Mutating a minibinder against an SH3 ligand-binding protein

The binder covers a surface of beta strands and adjoining loops, where exposed hydrophobic side chains lie among serines, histidines and backbone groups available for hydrogen bonding. The target is ligand-binding protein SH3 from Enterobacterales, possibly a single domain of it.

Target sequence: MAWCKAVLSPASVTHDYTSAYPDPIAVSKGERVLISHCDLQWRGWVWVTLASGKSGWAPQQLFSALSSHEGLCREDYCAHELTVRTGETLTILNALNGWYYAQKADGERGWLPQECATLL

Starting binder, 93 residues: QFSNDPEELFEVVARVIEEMLRSEDPAEQAEAAVRLMENTLGPYMSRGHAAELRRELQSVAGMEPEAAAREAREILERAREAFLRERERRRQQ

Predicted complex (target, then binder):
Amino acid sequence: MAWCKAVLSPASVTHDYTSAYPDPIAVSKGERVLISHCDLQWRGWVWVTLASGKSGWAPQQLFSALSSHEGLCREDYCAHELTVRTGETLTILNALNGWYYAQKADGERGWLPQECATLL
Amino acid sequence: QFSNDPEELFEVVARVIEEMLRSEDPAEQAEAAVRLMENTLGPYMSRGHAAELRRELQSVAGMEPEAAAREAREILERAREAFLRERERRRQQ
Repeated sequence: MAWCKAVLSPASVTHDYTSAYPDPIAVSKGERVLISHCDLQWRGWVWVTLASGKSGWAPQQLFSALSSHEGLCREDYCAHELTVRTGETLTILNALNGWYYAQKADGERGWLPQECATLL
Repeated sequence: QFSNDPEELFEVVARVIEEMLRSEDPAEQAEAAVRLMENTLGPYMSRGHAAELRRELQSVAGMEPEAAAREAREILERAREAFLRERERRRQQ
């Protein structure tokens, strides 16, 4: 992901995390979206609603602003979150806005809070 | 550059729903429009106002596209006005 900082580091899960979104949104490069509000706890995450009406969290850096409530998606994005257990080893690919984008041993990729893992 | 102030959001949502209903069959698009409204404006409205807005938007499904689009814009404009009145009332308390 060109719009966030590469980490490329192994990490160990220190707290279980269960995905909150079993049906995550996916946004395509060039797609226009509505952005209704910014997360008060997780700074930099915005609530995005697609033309289909489907919604989810996405990093604000993903979008060029068309207005204060409209964005143009810069790159393909999936909001999929990993479900992980303490002791599991992950490969951290990127870090953004308090979250890691990581890969599990089986190749599954997704987001998890940085507080749930420690870089090795 | 993105905002937590919903005043402009009402207008943007109205424009998007109007375009949706004008471009596509309202019978097919009304539920998508409701879902879009709920997921964008819902956090800023009381449960009662949101339920009323849902019912009003569902009612456009039986209309022709141009009529549905006009009615949806009026529905959302009224919702915006109601939101602004309630916000002003709270400031005066």

All structures and binding effects described here are computed, and none is measured. Each mutant is made from, and compared with, the best design so far, called the parent.

1. L36I moves a side-chain branch closer to the backbone in binder helix 2. The starting design has no reliable placement on the target, so L36 has no assignable contacts. The mutant ranks far better and becomes the parent. I36 lightly contacts target L34, T49, L50, A51 and G53. Isoleucine's shape may suit this largely nonpolar patch, though such light contacts hardly explain so large a gain.

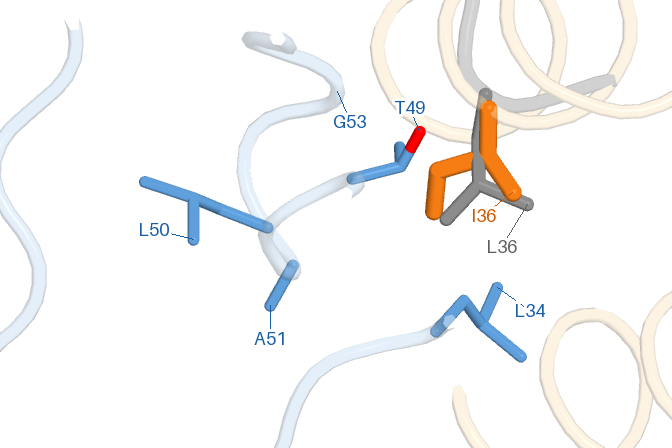
Binder L36I beside target L34, T49, L50, A51 and G53, with the old side chain gray, the new one orange and target residues blue. These views use one predicted model apiece and draw its polar contacts as dashes; a bond that most other predictions lack is treated as absent in the text.

2. F2W/N39L changes the binder's N-terminal loop and helix 2. F2 rests against target I35, Q60, F63, A65, S68 and G71. N39 hydrogen bonds to target S55 and the G53 backbone, and through its own backbone to target W47. The pair is predicted to be strongly deleterious, and no reliable placement remains. Tryptophan may be too bulky, and leucine cannot make asparagine's side-chain hydrogen bonds; either could be responsible.

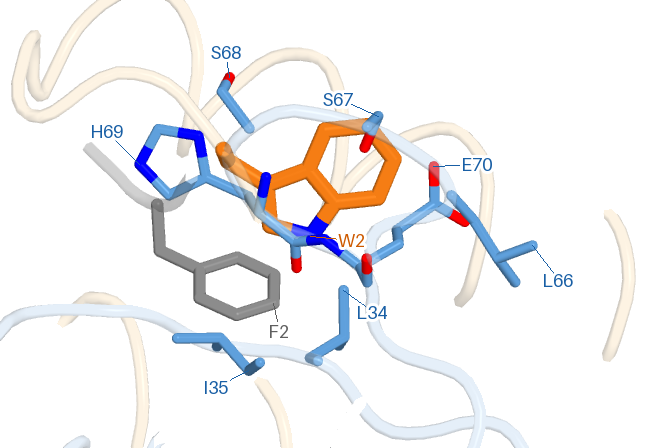
Binder F2W, overlaid on the parent's position, near target L34, I35 and L66 through E70.

3. R35T/Y44Q alters helix 2, where R35 hydrogen bonds to the target S52 backbone and lies against target G53, while Y44 grazes target S36 and H37. The modelled interface deteriorates. T35 keeps only the G53 contact, and Q44 has no stable partner. Threonine is probably too short to reach S52, but removing the tyrosine may also matter.

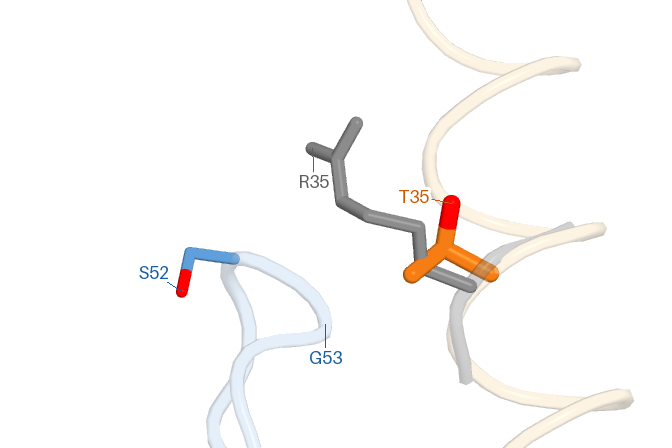
Binder R35T with target S52 and G53.

4. L9Q/A32T puts polar residues into helices 1 and 2. L9 sits against target S36 and H69, and A32 skims target A51, S52 and G53. This mutant comes out far behind in the prediction, with no dependable binding arrangement. Glutamine may spoil the leucine's packing, or threonine may crowd the target loop or weaken its own helix.

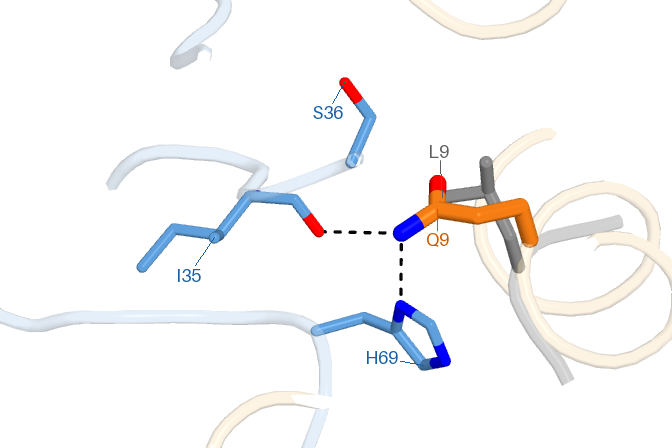
Binder L9Q with target I35, S36 and H69.

5. E8D/Q58E shortens a helix 1 glutamate that hydrogen bonds to target S68, and adds a charge at a helix 3 position without lasting target contact. The mutant ranks better, and both mutations are carried forward. D8 only brushes target S68 and H69, while E58 finds no partner. These contacts do not explain the gain, and neither mutation can be credited alone.

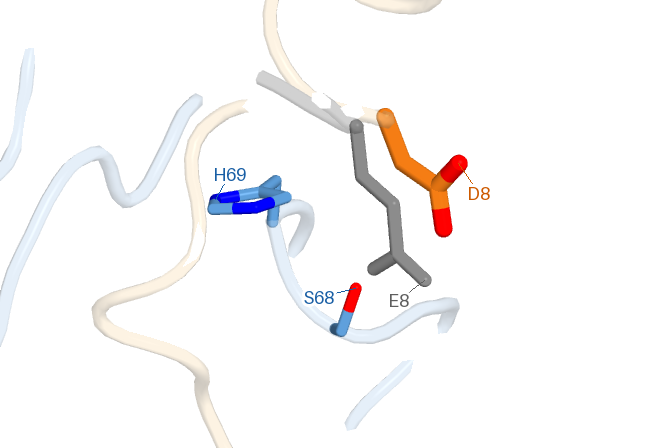
Binder E8D with target S68 and H69.

6. R15Y replaces a helix 1 arginine that forms a salt bridge with target E70. The change is computed to be unfavorable. Y15 makes no persistent contact, so the likely cost is the lost charge pair, which a neutral ring cannot supply.

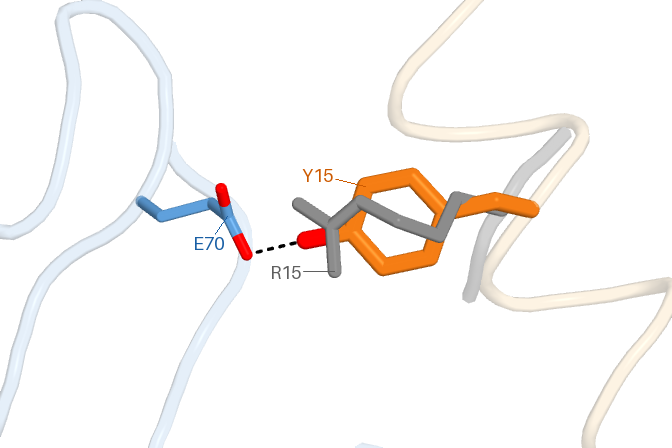
Binder R15Y with target E70.

7. D5G/Y44S trims two side chains. D5, in the N-terminal loop, hydrogen bonds through its backbone to target H69, and in this parent Y44 hydrogen bonds to the target S36 backbone. The mutant ranks worse. G5 keeps the backbone bond, whereas S44 loses touch with the target. Removing the aromatic side chain may hurt, consistent with mutant 3, but glycine could also loosen the loop.

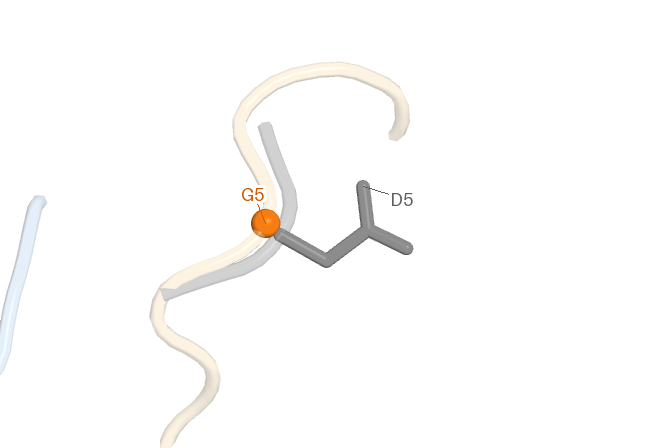
Binder D5G, with no target residue close enough to draw.

8. M20Q/R47E changes a helix 1 methionine that grazes target A51, and reverses the charge of a helix 3 residue with no regular target partner. The modelled interface improves, making this the new parent. Q20 lies against target A51 and hydrogen bonds to its backbone, while E47 stays unengaged. An amide pairing with exposed loop backbone is a plausible reason, although the charge reversal may contribute.

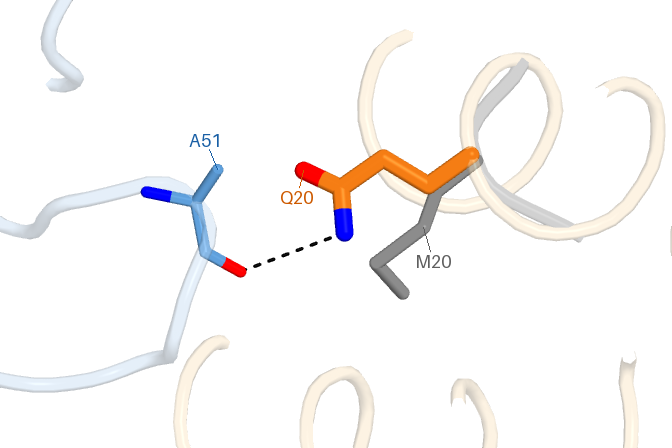
Binder M20Q with target A51.

9. D8E/G62S restores glutamate where D8 lightly touches target H69, and changes a noncontacting glycine in helix 3. The pair is predicted to be neutral, so the parent stays. E8 hydrogen bonds to target S68, and S62 makes no lasting contact. Elsewhere, binder A32 settles against target S52, while binder Y44 loses its bond to target S36. These shifts may offset each other or simply matter little.

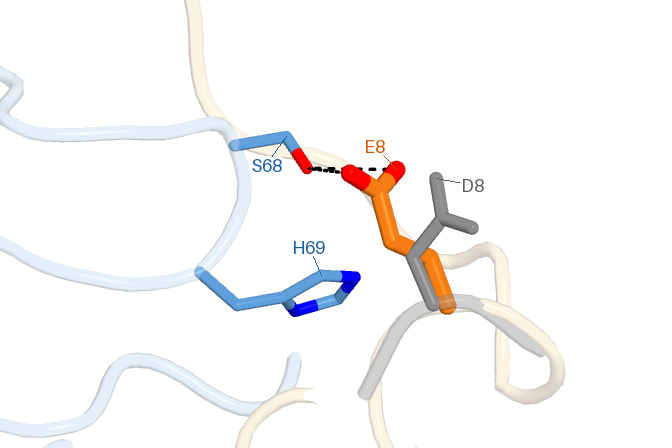
Binder D8E with target S68 and H69.

10. D8E/P26G pairs the same lengthening beside target H69 with removal of a helix 2 proline that lacks stable target contact. The ranking is essentially unchanged. E8 bonds to target S68 and leans on H69, while G26 stays out of the interface. An exposed hydrogen bond competes with water, which may be why this one adds little.

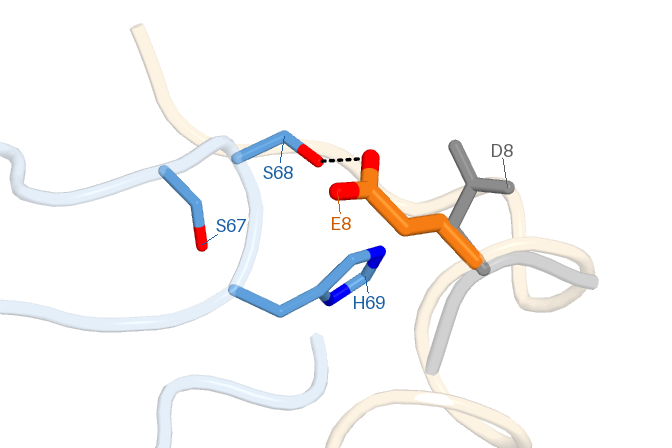
Binder D8E with target S67, S68 and H69.

11. E64D shortens a binder loop residue that has no persistent target partner. It comes out level in the prediction. D64 has no partner either, and keeping the same charge outside the interface probably leaves little to change.

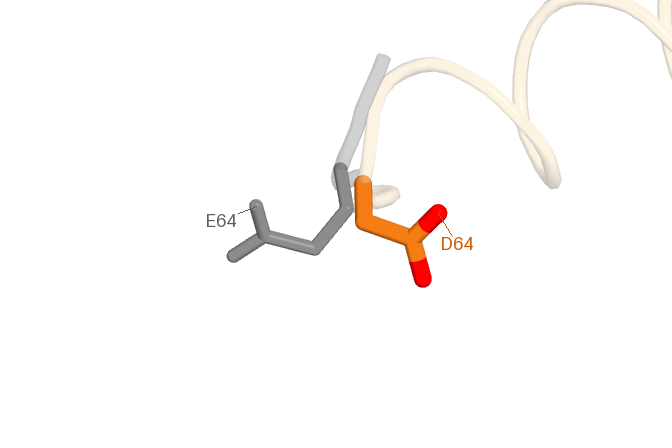
Binder E64D, with no target residue near enough to show.

12. D8E/E56L changes the aspartate grazing target H69 and a noncontacting glutamate in helix 3. The computed effect is neutral. E8 bonds to target S68 and rests on H69, and L56 remains unengaged. As in mutant 9, binder A32 gains contact with target S52 and binder Y44 loses its hydrogen bond, suggesting a minor rearrangement with no net benefit.

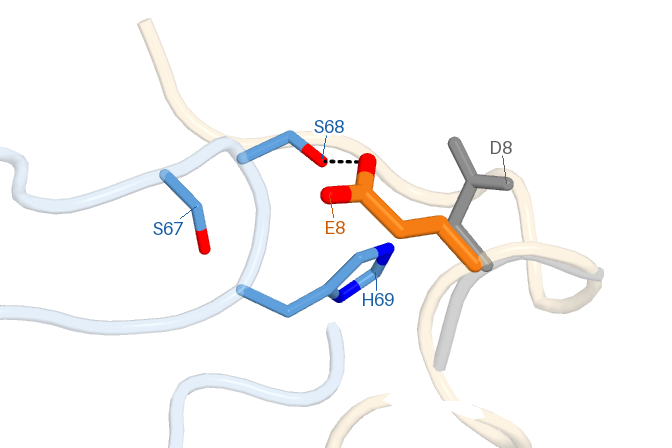
Binder D8E beside target S67, S68 and H69.

13. D8E/G48E again replaces the aspartate near target H69, along with a helix 3 glycine that makes no lasting target contact. This mutant ranks alongside the parent. E8 engages target S68 and H69, E48 finds no partner, and the bond from binder Y44 to target S36 disappears. Glutamate generally suits a helix better than glycine, but no advantage shows here.

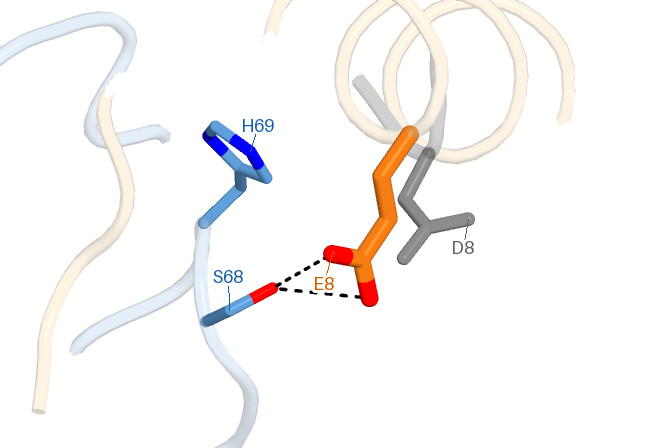
Binder D8E beside target S68 and H69.

14. D8E/V34L combines the exchange next to target H69 with enlargement of a helix 2 valine outside the interface. The modelled interface neither improves nor deteriorates. E8 bonds to target S68 and lies against H69, binder A32 meets target S52, and L34 has no stable target contact. The added contacts appear to be worth little.

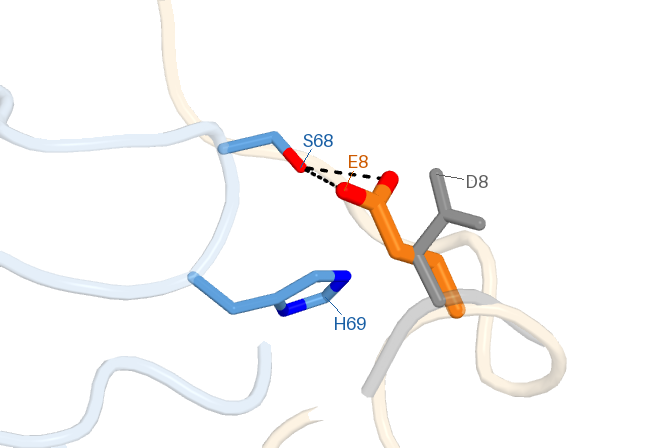
Binder D8E near target S68 and H69.

15. D8E alone replaces the aspartate that brushes target H69. It is predicted to be neutral. E8 regains the bond to target S68, and binder A32 meets target S52. Meanwhile, binder F2 and N4 lose their packing against target S68 and C38, respectively, and binder Y44 loses its hydrogen bond. Either acid seems acceptable here, which hints that Q58E contributed in mutant 5, although the background differs.

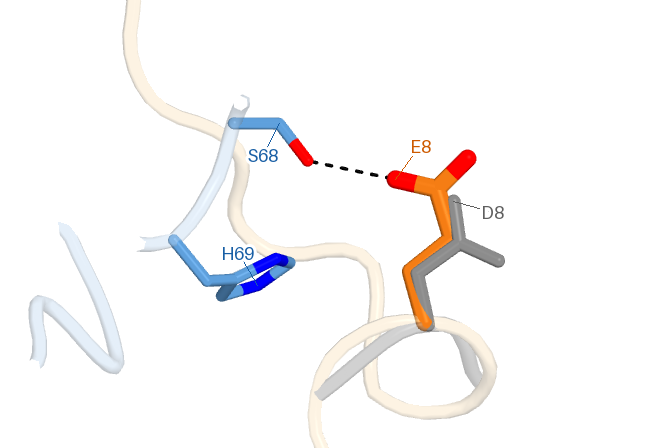
Binder D8E next to target S68 and H69.

16. E56L alone makes a helix 3 position without regular target contact hydrophobic. The mutant ranks about the same as the parent. L56 also stays off the target, so its nonpolar surface presumably has nothing there to bury against.

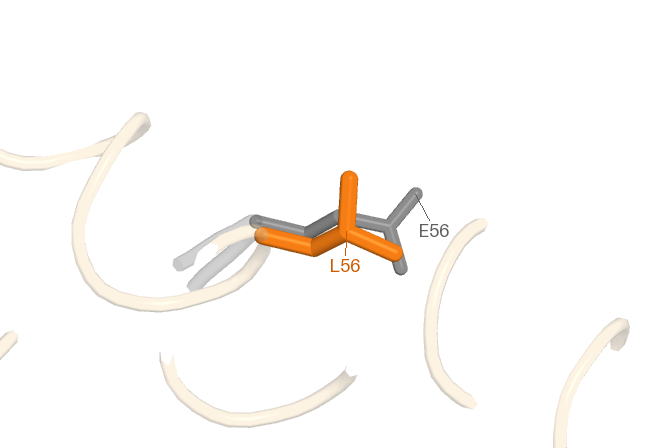
Binder E56L, with no target residue close enough to draw.

17. M45I puts a branched side chain in place of a binder loop methionine with no lasting target contact. The prediction is a near tie. I45 has no partner, while binder V12 gains packing against target L34 and binder I36 loses it against target T49. These small shifts may cancel.

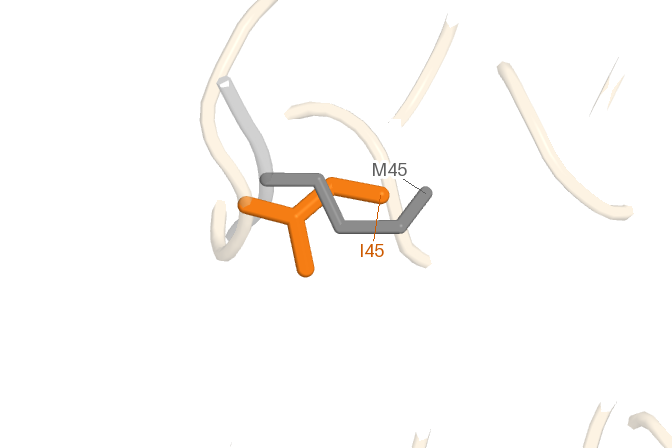
Binder M45I, with no target residue near enough to show.

18. V16E introduces a charge in helix 1, where valine rests against target L34. The mutation is computed to be neutral. E16 keeps that contact, perhaps using its methylene groups while its carboxylate remains in water.

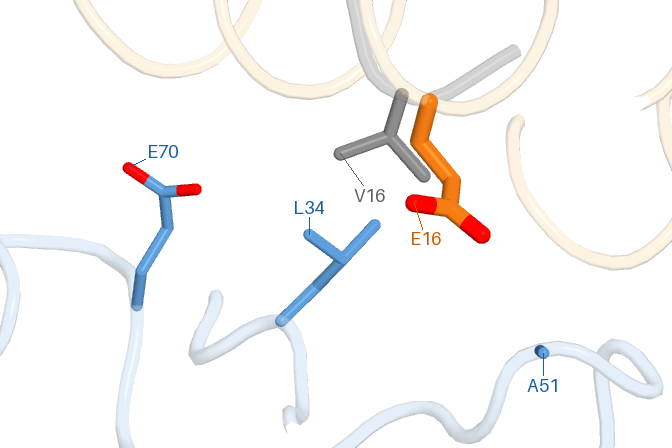
Binder V16E with target L34, A51 and E70.

The best design overall is mutant 8, which carries E8D/M20Q/L36I/R47E/Q58E. It ranks far better than the start, and its interface is predicted with confidence.

Final sequence: QFSNDPEDLFEVVARVIEEQLRSEDPAEQAEAAVRIMENTLGPYMSEGHAAELRRELESVAGMEPEAAAREAREILERAREAFLRERERRRQQ

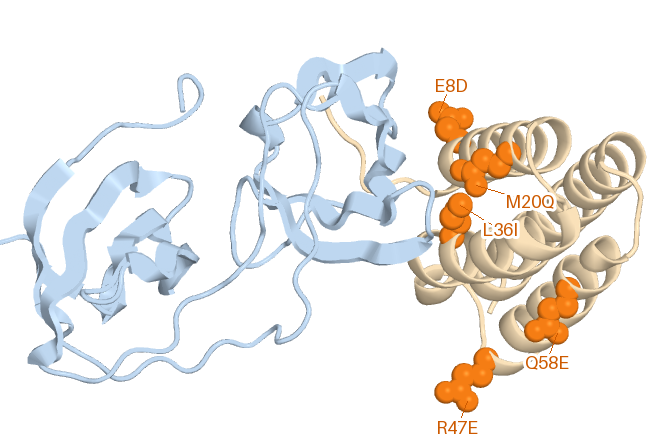
The final complex, with the target pale blue, the binder pale orange and side chains that differ from the start as orange spheres.

For this target, the predictions favor closely fitted hydrophobic side chains surrounded by polar groups that reach the target backbone. The clearest preferences, each isolated by a single mutation, are isoleucine over leucine at binder position 36, against target T49 and A51, and arginine over tyrosine at 15, opposite target E70.

Paired mutations give less direct support for keeping binder F2 against target I35 and F63, and binder L9 against target S36 and H69. They likewise favor hydrogen-bonding side chains along target A51 to S55, supplied by binder Q20, R35 and N39. Tyrosine at binder position 44 looks worth keeping, although its hydrogen bond can vanish without a net predicted penalty.

Binder position 8 accepts either acid, 16 accepts valine or glutamate, and most tested positions outside the interface are tolerant. The combinations the predictions most disfavor are a larger ring at 2 with a nonpolar residue at 39, and polar replacements at 9 and 32.